User: The target is a Fis family transcriptional regulator from Burkholderiaceae: MSLEYHLMLEALRTGHGDGRMASRLVEILFLAEFLHEAGYGDGDPERFEQIEAALARCSQRGNTTGDWHITDDDDHVRVAQLLTVHDQQLACAPLQAVAFATERLWQLVAKTAVTGALIQKAA
The starting nanobody is: QVQLVESGGGLVQAGGSLRLSCAASGFTSSNAGMAWFRRAPGKEREFVAAIDSSGDTTYYTDSVKGRFTISRDHAKNTVSLQMNSLRPEDTAVYYCARSSSDDGFVLPADLDYWGQGTRVTVSA

This is the structural model for those sequences.
Amino acid sequence: MSLEYHLMLEALRTGHGDGRMASRLVEILFLAEFLHEAGYGDGDPERFEQIEAALARCSQRGNTTGDWHITDDDDHVRVAQLLTVHDQQLACAPLQAVAFATERLWQLVAKTAVTGALIQKAA
Amino acid sequence: QVQLVESGGGLVQAGGSLRLSCAASGFTSSNAGMAWFRRAPGKEREFVAAIDSSGDTTYYTDSVKGRFTISRDHAKNTVSLQMNSLRPEDTAVYYCARSSSDDGFVLPADLDYWGQGTRVTVSA
Repeated sequence: MSLEYHLMLEALRTGHGDGRMASRLVEILFLAEFLHEAGYGDGDPERFEQIEAALARCSQRGNTTGDWHITDDDDHVRVAQLLTVHDQQLACAPLQAVAFATERLWQLVAKTAVTGALIQKAA
Repeated sequence: QVQLVESGGGLVQAGGSLRLSCAASGFTSSNAGMAWFRRAPGKEREFVAAIDSSGDTTYYTDSVKGRFTISRDHAKNTVSLQMNSLRPEDTAVYYCARSSSDDGFVLPADLDYWGQGTRVTVSA
């Protein structure tokens, strides 16, 4: 699981990524926030806001230009921090907590045009 | 190559039942998470139900909870959607989707493979 997301980040850093990879990382951000709210993993609201902004910059570039490159070194570091936090969460959270966070993600997908639009692009 | 084929759609009266099936062929593993989405006339495709790689964890959109059951058969590489207490608003083309990842919980953005859909019409 986590190896795939690290490879997706590398693809975005080197200019070989696409919108599906960006969407998968946005979903990891939601999962990481949900797990953090449940008491798992190191993090704080400011870190999650910075990661969200980094992914938003990547997505805005990709949507407007077709280039999903993460060009800013600080943005790359922020997304790498997300993946590190999430790896820690998966190492310590019980399966029930991960399943509940995943259910919250599916409910978000069911209720929001933003997540639905990202899924439509991937399909 | 890889293929997802939905079946079991049709016309049914409100309050009735249908069972949809999705057969996966050409994949090297039977362990990927799978999902059902639907598209009603004039609307965007929406999530219905998902099941993880093991079959132990299921997810449902609120409007179908208690009425629909997703299940899977690893030996046949199929996923099914039992739809009970059908309502006219359940009328849609139903699509099967399969994750590109074959471990962990099924995530929406991992759904890379899609079938062509099966039509369900629920008459008043």
Where does it sit?

Reply: Binder Phe37, Phe47, Ala50, Tyr59 and part of CDR3 surround target Trp106, on a helix. CDR3 also reaches a charged patch at target Arg20, Arg24 and Glu27. All structures and changes in binding here are predictions, not measurements.

User: What do p.Ala109Gly and p.Asp110His do together?

Reply: In CDR3, Ala109 rests against target Ser23, Arg24 and Glu27, while Asp110 forms a salt bridge with that arginine. The design ranks higher and becomes the running best. Gly109 keeps a backbone hydrogen bond to target Glu27 and adds one to Arg24. His110 lies against target Arg24 and hydrogen-bonds to Tyr5, which may outweigh the lost bridge.

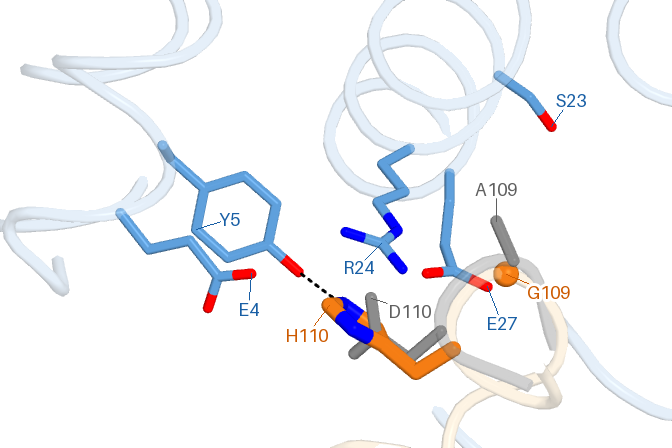
Substitutions p.Ala109Gly and p.Asp110His near target Tyr5, Arg24 and Glu27, with old side chains gray, new ones orange and target residues blue. Throughout, dashed lines are the polar contacts of just the one model drawn; the text follows the consensus of the predictions, so the two can differ.

User: And p.Ala32Tyr?

Reply: Ala32, in CDR1, makes no lasting contact with the target. Predicted affinity falls sharply. The tyrosine makes none either, so the contacts do not explain the loss.

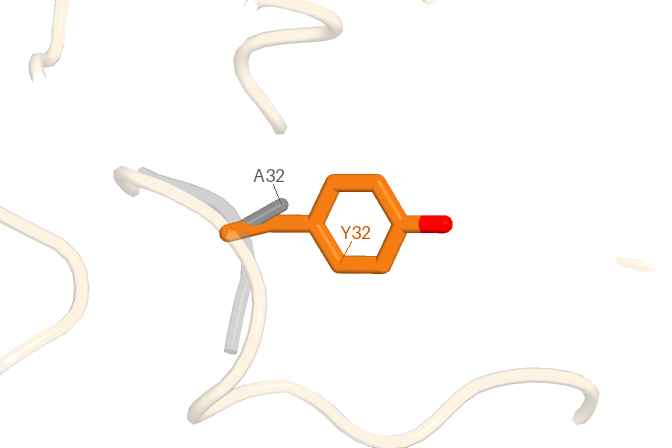
Substitution p.Ala32Tyr, with no target residue near enough to draw.

User: What about p.Ala50Tyr with p.Tyr59Asn?

Reply: Both CDR2 residues touch target Trp106, and Tyr59 also meets target Thr102 and Glu103. This design ranks far lower. It has no reliable placement; crowding the tryptophan or removing its aromatic neighbour could be responsible.

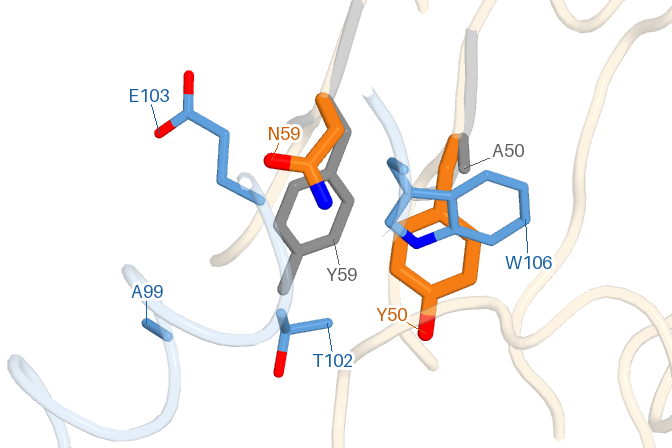
Substitutions p.Ala50Tyr and p.Tyr59Asn overlaid on the earlier pose, near target Thr102, Glu103 and Trp106.

User: How do p.His110Asp and p.Leu111Ile fare?

Reply: Binder His110 contacts target Tyr5 and Arg24, while Leu111 grazes target Trp106. The pair is predicted to weaken binding. Ile111 still grazes the tryptophan. Asp110 regains its salt bridge but loses the hydrogen bond and sits near target Glu4, which may repel it. Binder Asp112 also loses its bridge to target Arg24.

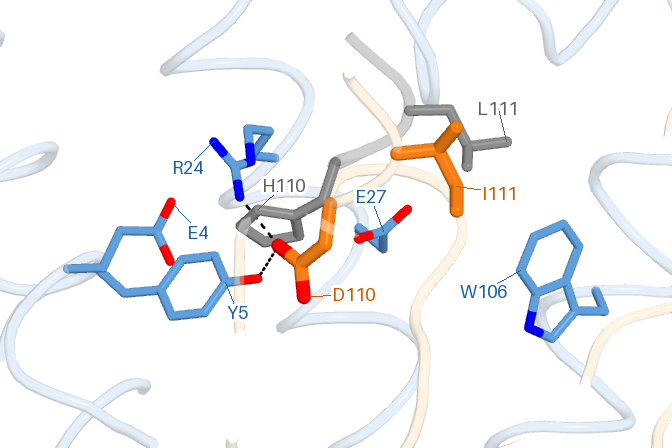
Substitutions p.His110Asp and p.Leu111Ile with target Glu4, Tyr5, Arg24 and Trp106.

User: What happens with p.Val106Phe and p.Gly109Asp?

Reply: Binder Val106 lies against target Trp106 and hydrogen-bonds to it through the backbone, while Gly109 bonds to target Arg24 and Glu27. Predicted affinity falls steeply. The pose is uncertain, but added bulk or an acid beside the target glutamate might disrupt CDR3.

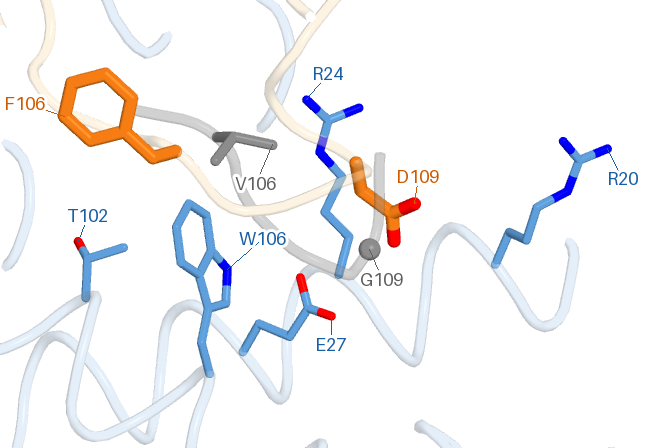
Substitutions p.Val106Phe and p.Gly109Asp with target Arg24, Glu27 and Trp106.

User: And p.Tyr59Arg with p.Gly109Ile?

Reply: Binder Tyr59 covers the target helix around Trp106, and Gly109 sits against the charged patch. Together the substitutions are expected to hurt badly. No dependable pose emerges, perhaps because a packing ring is lost or a branched side chain crowds the loop.

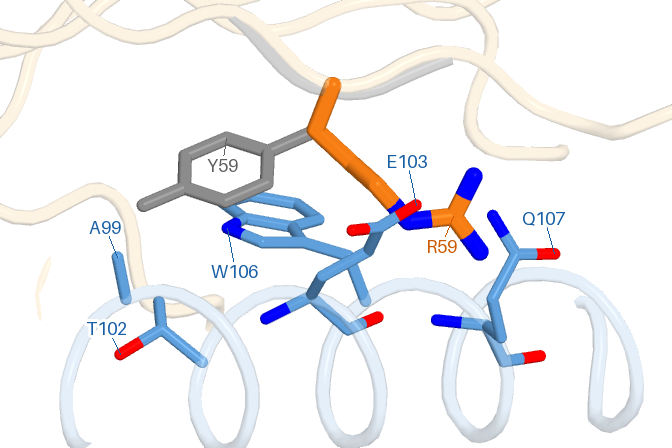
Substitution p.Tyr59Arg overlaid on the earlier pose, near target Thr102, Glu103 and Trp106.

User: What does p.Leu107Ile do?

Reply: Leu107, in CDR3, nestles against target Glu27 and Leu31. The design ranks far below the running best. Ile107 keeps target Leu31 but trades Glu27 for Met1, and binder Phe105 and Val106 lose some packing, although other loop residues gain some. Branching nearer the backbone may distort the loop's fit.

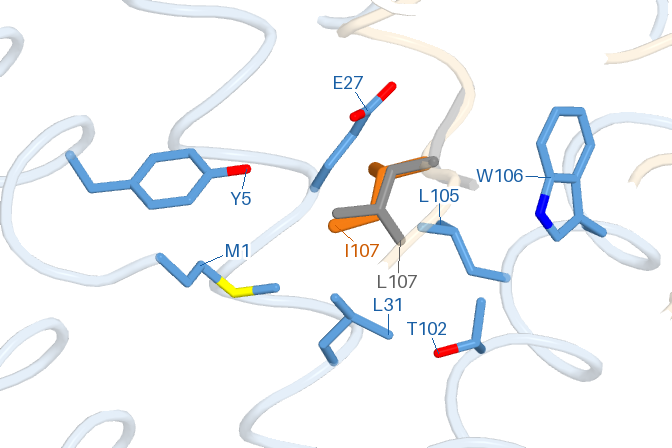
Substitution p.Leu107Ile with target Met1, Glu27 and Leu31.

User: How about p.Ser100Trp and p.Pro108Asn?

Reply: In CDR3, Ser100 brushes target Arg24, and Pro108 sits against target Leu105, Trp106 and Val109. The pair is predicted to weaken binding greatly. The binder cannot be placed with confidence. Tryptophan may be too large, or asparagine too polar and flexible to replace proline.

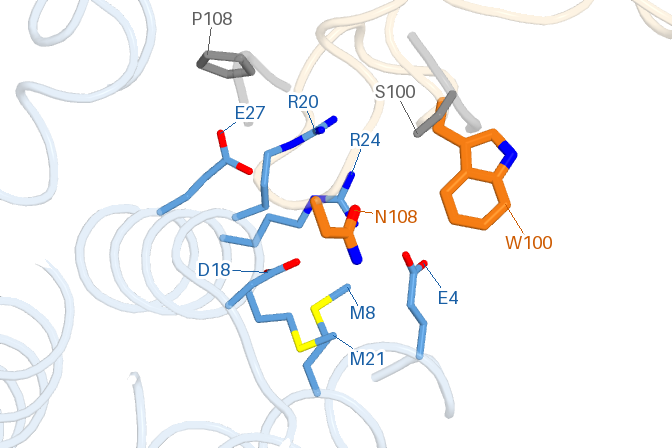
Substitutions p.Ser100Trp and p.Pro108Asn overlaid on the earlier pose, near target Arg20, Arg24 and Glu27.

User: And p.Tyr59Asn with p.Leu107Phe?

Reply: Binder Tyr59 contacts target Thr102, Glu103 and Trp106, while Leu107 contacts target Glu27 and Leu31. This design ranks much lower. The binder shifts, and both new side chains only skim the target, leaving its Trp106 and Leu31. Lost hydrophobic packing is a plausible cause.

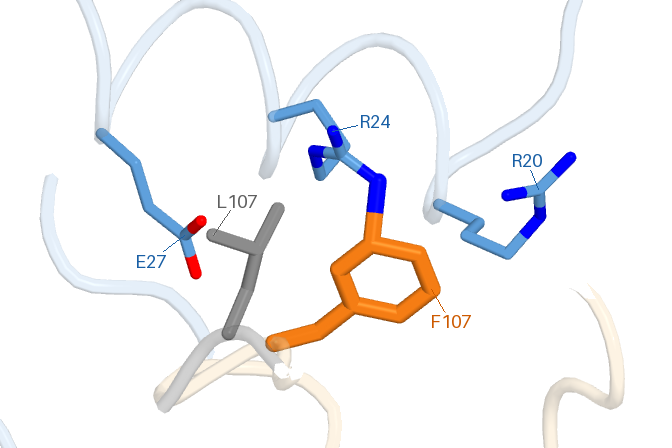
Substitution p.Leu107Phe near target Arg20, Arg24 and Glu27, with the old binder overlaid on the new pose.

User: What about p.Ser100Arg and p.Gly109Asp?

Reply: Binder Ser100 lightly touches target Arg24, and Gly109 makes its backbone bonds nearby. Predicted affinity falls a long way. Arg100 forms a salt bridge with target Glu4 but approaches Arg24, while Asp109 hydrogen-bonds to target Ser23 but sits beside Glu27. Repulsion between like charges may outweigh the gains.

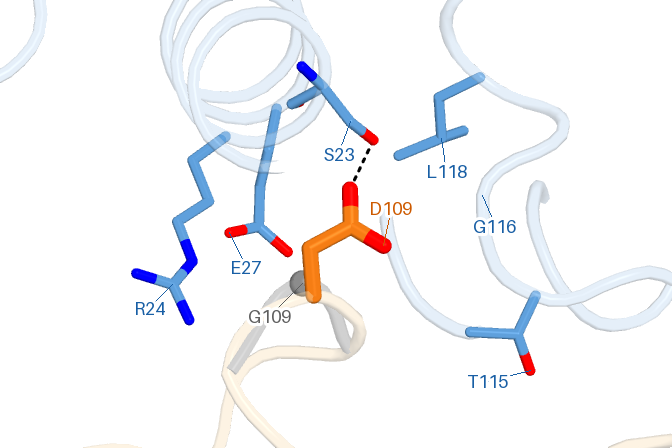
Substitution p.Gly109Asp with target Ser23, Arg24 and Glu27.

User: How does p.His110Gly fare?

Reply: Binder His110 links target Tyr5 and Arg24. Removing its side chain is expected to hurt. Glycine loses the hydrogen bond and scarcely reaches the arginine, whose salt bridge to binder Asp112 also goes. The ring probably steadies this region.

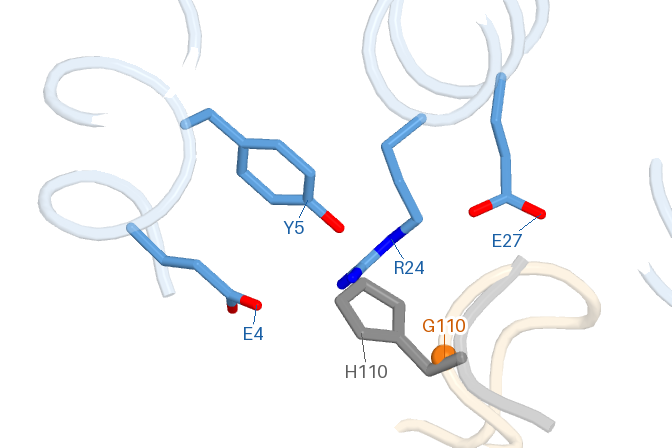
Substitution p.His110Gly with target Tyr5 and Arg24.

User: And p.Pro108Trp?

Reply: Binder Pro108 tucks against target Leu105, Trp106 and Val109. The design ranks far lower. No trustworthy pose results, which suggests that this spot needs proline's compact shape or its hold on the backbone.

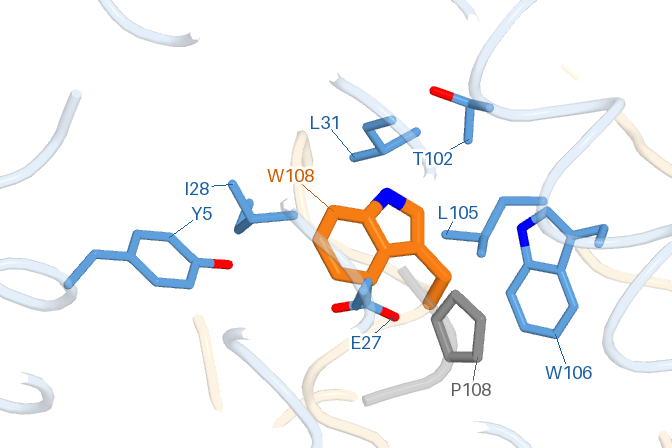
Substitution p.Pro108Trp overlaid on the earlier pose, near target Glu27, Leu105 and Trp106.

User: What do p.Gly109Leu and p.Asp112Gly do?

Reply: Binder Gly109 bonds to target Arg24 and Glu27, and Asp112 pairs with that arginine. Binding is predicted to weaken severely. The binder adopts a different pose, with Leu109 against target Val26, Glu27, Phe30 and Val109, and Gly112 without a stable partner. Extra bulk, the missing salt bridge or both may displace it.

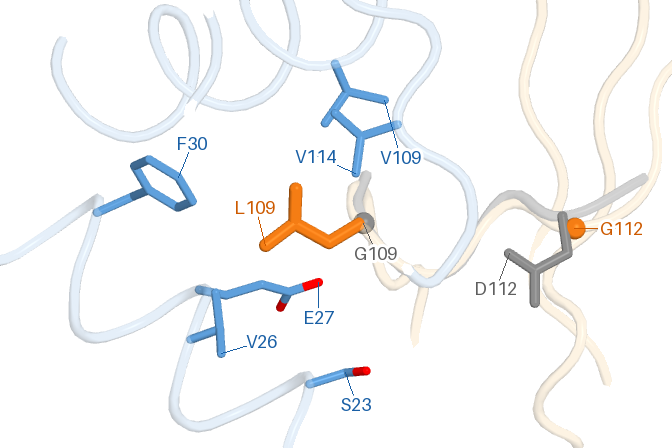
Substitutions p.Gly109Leu and p.Asp112Gly near target Val26, Glu27 and Phe30, with the old binder overlaid on the new pose.

User: How about p.Ser53Ala with p.Thr57Asn?

Reply: Neither CDR2 residue touches the target consistently. Predicted affinity rises, and both substitutions join the running best. Ala53 still has no steady contact, Asn57 just grazes target Ala99, and some packing elsewhere is lost, so the contacts offer no clear explanation.

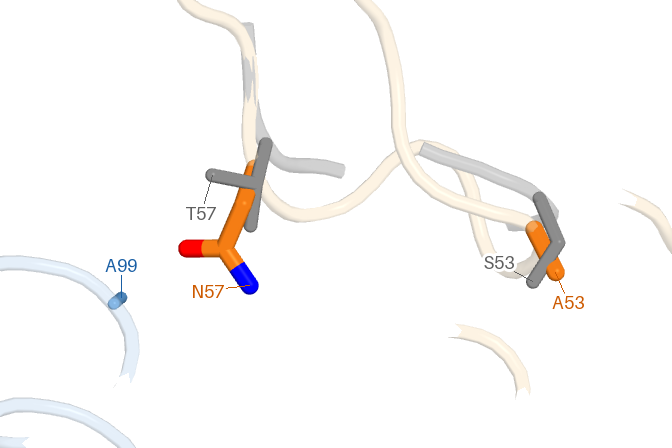
Substitutions p.Ser53Ala and p.Thr57Asn with target Ala99.

User: And p.Gly109Ser?

Reply: Binder Gly109 holds target Arg24 and Glu27 through backbone bonds alone. The substitution is expected to help, and it is carried forward. Serine gives up the backbone bond to the arginine but rests against both residues and adds a hydrogen bond to the glutamate. Its hydroxyl seems to suit the acid without crowding it.

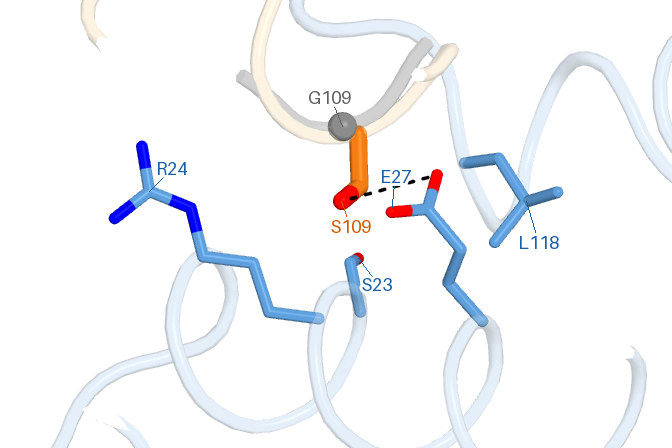
Substitution p.Gly109Ser with target Ser23, Arg24 and Glu27.

User: What does p.His110Asp do alone?

Reply: Binder His110 still engages target Tyr5 and Arg24. The design ranks lower than the running best. Aspartate forms a salt bridge with the arginine but loses the tyrosine, and binder Phe37, Phe47 and Leu107 lose some packing. Histidine's ring and hydrogen bond appear to be worth more than the charge pair.

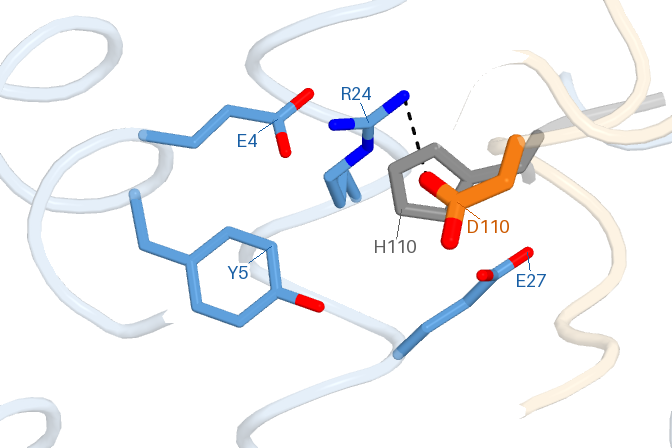
Substitution p.His110Asp with target Glu4, Tyr5 and Arg24.

User: Which design is best overall?

Reply: The one carrying p.Ser53Ala, p.Thr57Asn, p.Ala109Ser and p.Asp110His ranks far higher than the start and has a confidently predicted interface: QVQLVESGGGLVQAGGSLRLSCAASGFTSSNAGMAWFRRAPGKEREFVAAIDASGDNTYYTDSVKGRFTISRDHAKNTVSLQMNSLRPEDTAVYYCARSSSDDGFVLPSHLDYWGQGTRVTVSA

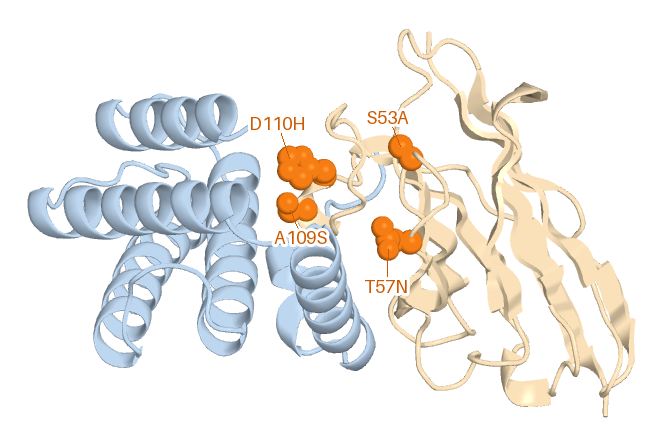
The final complex, with the target pale blue, the binder pale orange and side chains that differ from the start as orange spheres.

User: What does this target want from a binder?

Reply: The predictions favor a hydrophobic cradle for target Trp106, built from binder Phe37, Phe47, Ala50, Tyr59, Pro108 and Leu111, with Leu107 against target Leu31. At its rim, binder Lys65 pairs with target Glu103. At the charged patch, they favor a small hydrogen-bonding serine at binder 109 for target Glu27, and histidine at 110 for target Tyr5 and Arg24, while binder Asp112 pairs with target Arg20 and Arg24. Binder Ala53 and Asn57 are favored together, for unclear reasons.

In the binder, the predictions argue against isoleucine at 107, tryptophan at 108, aspartate or glycine at 110, and tyrosine at 32. Bulky or acidic residues at 109 and replacements for Tyr59 also look unfavorable, though that evidence comes only from paired substitutions.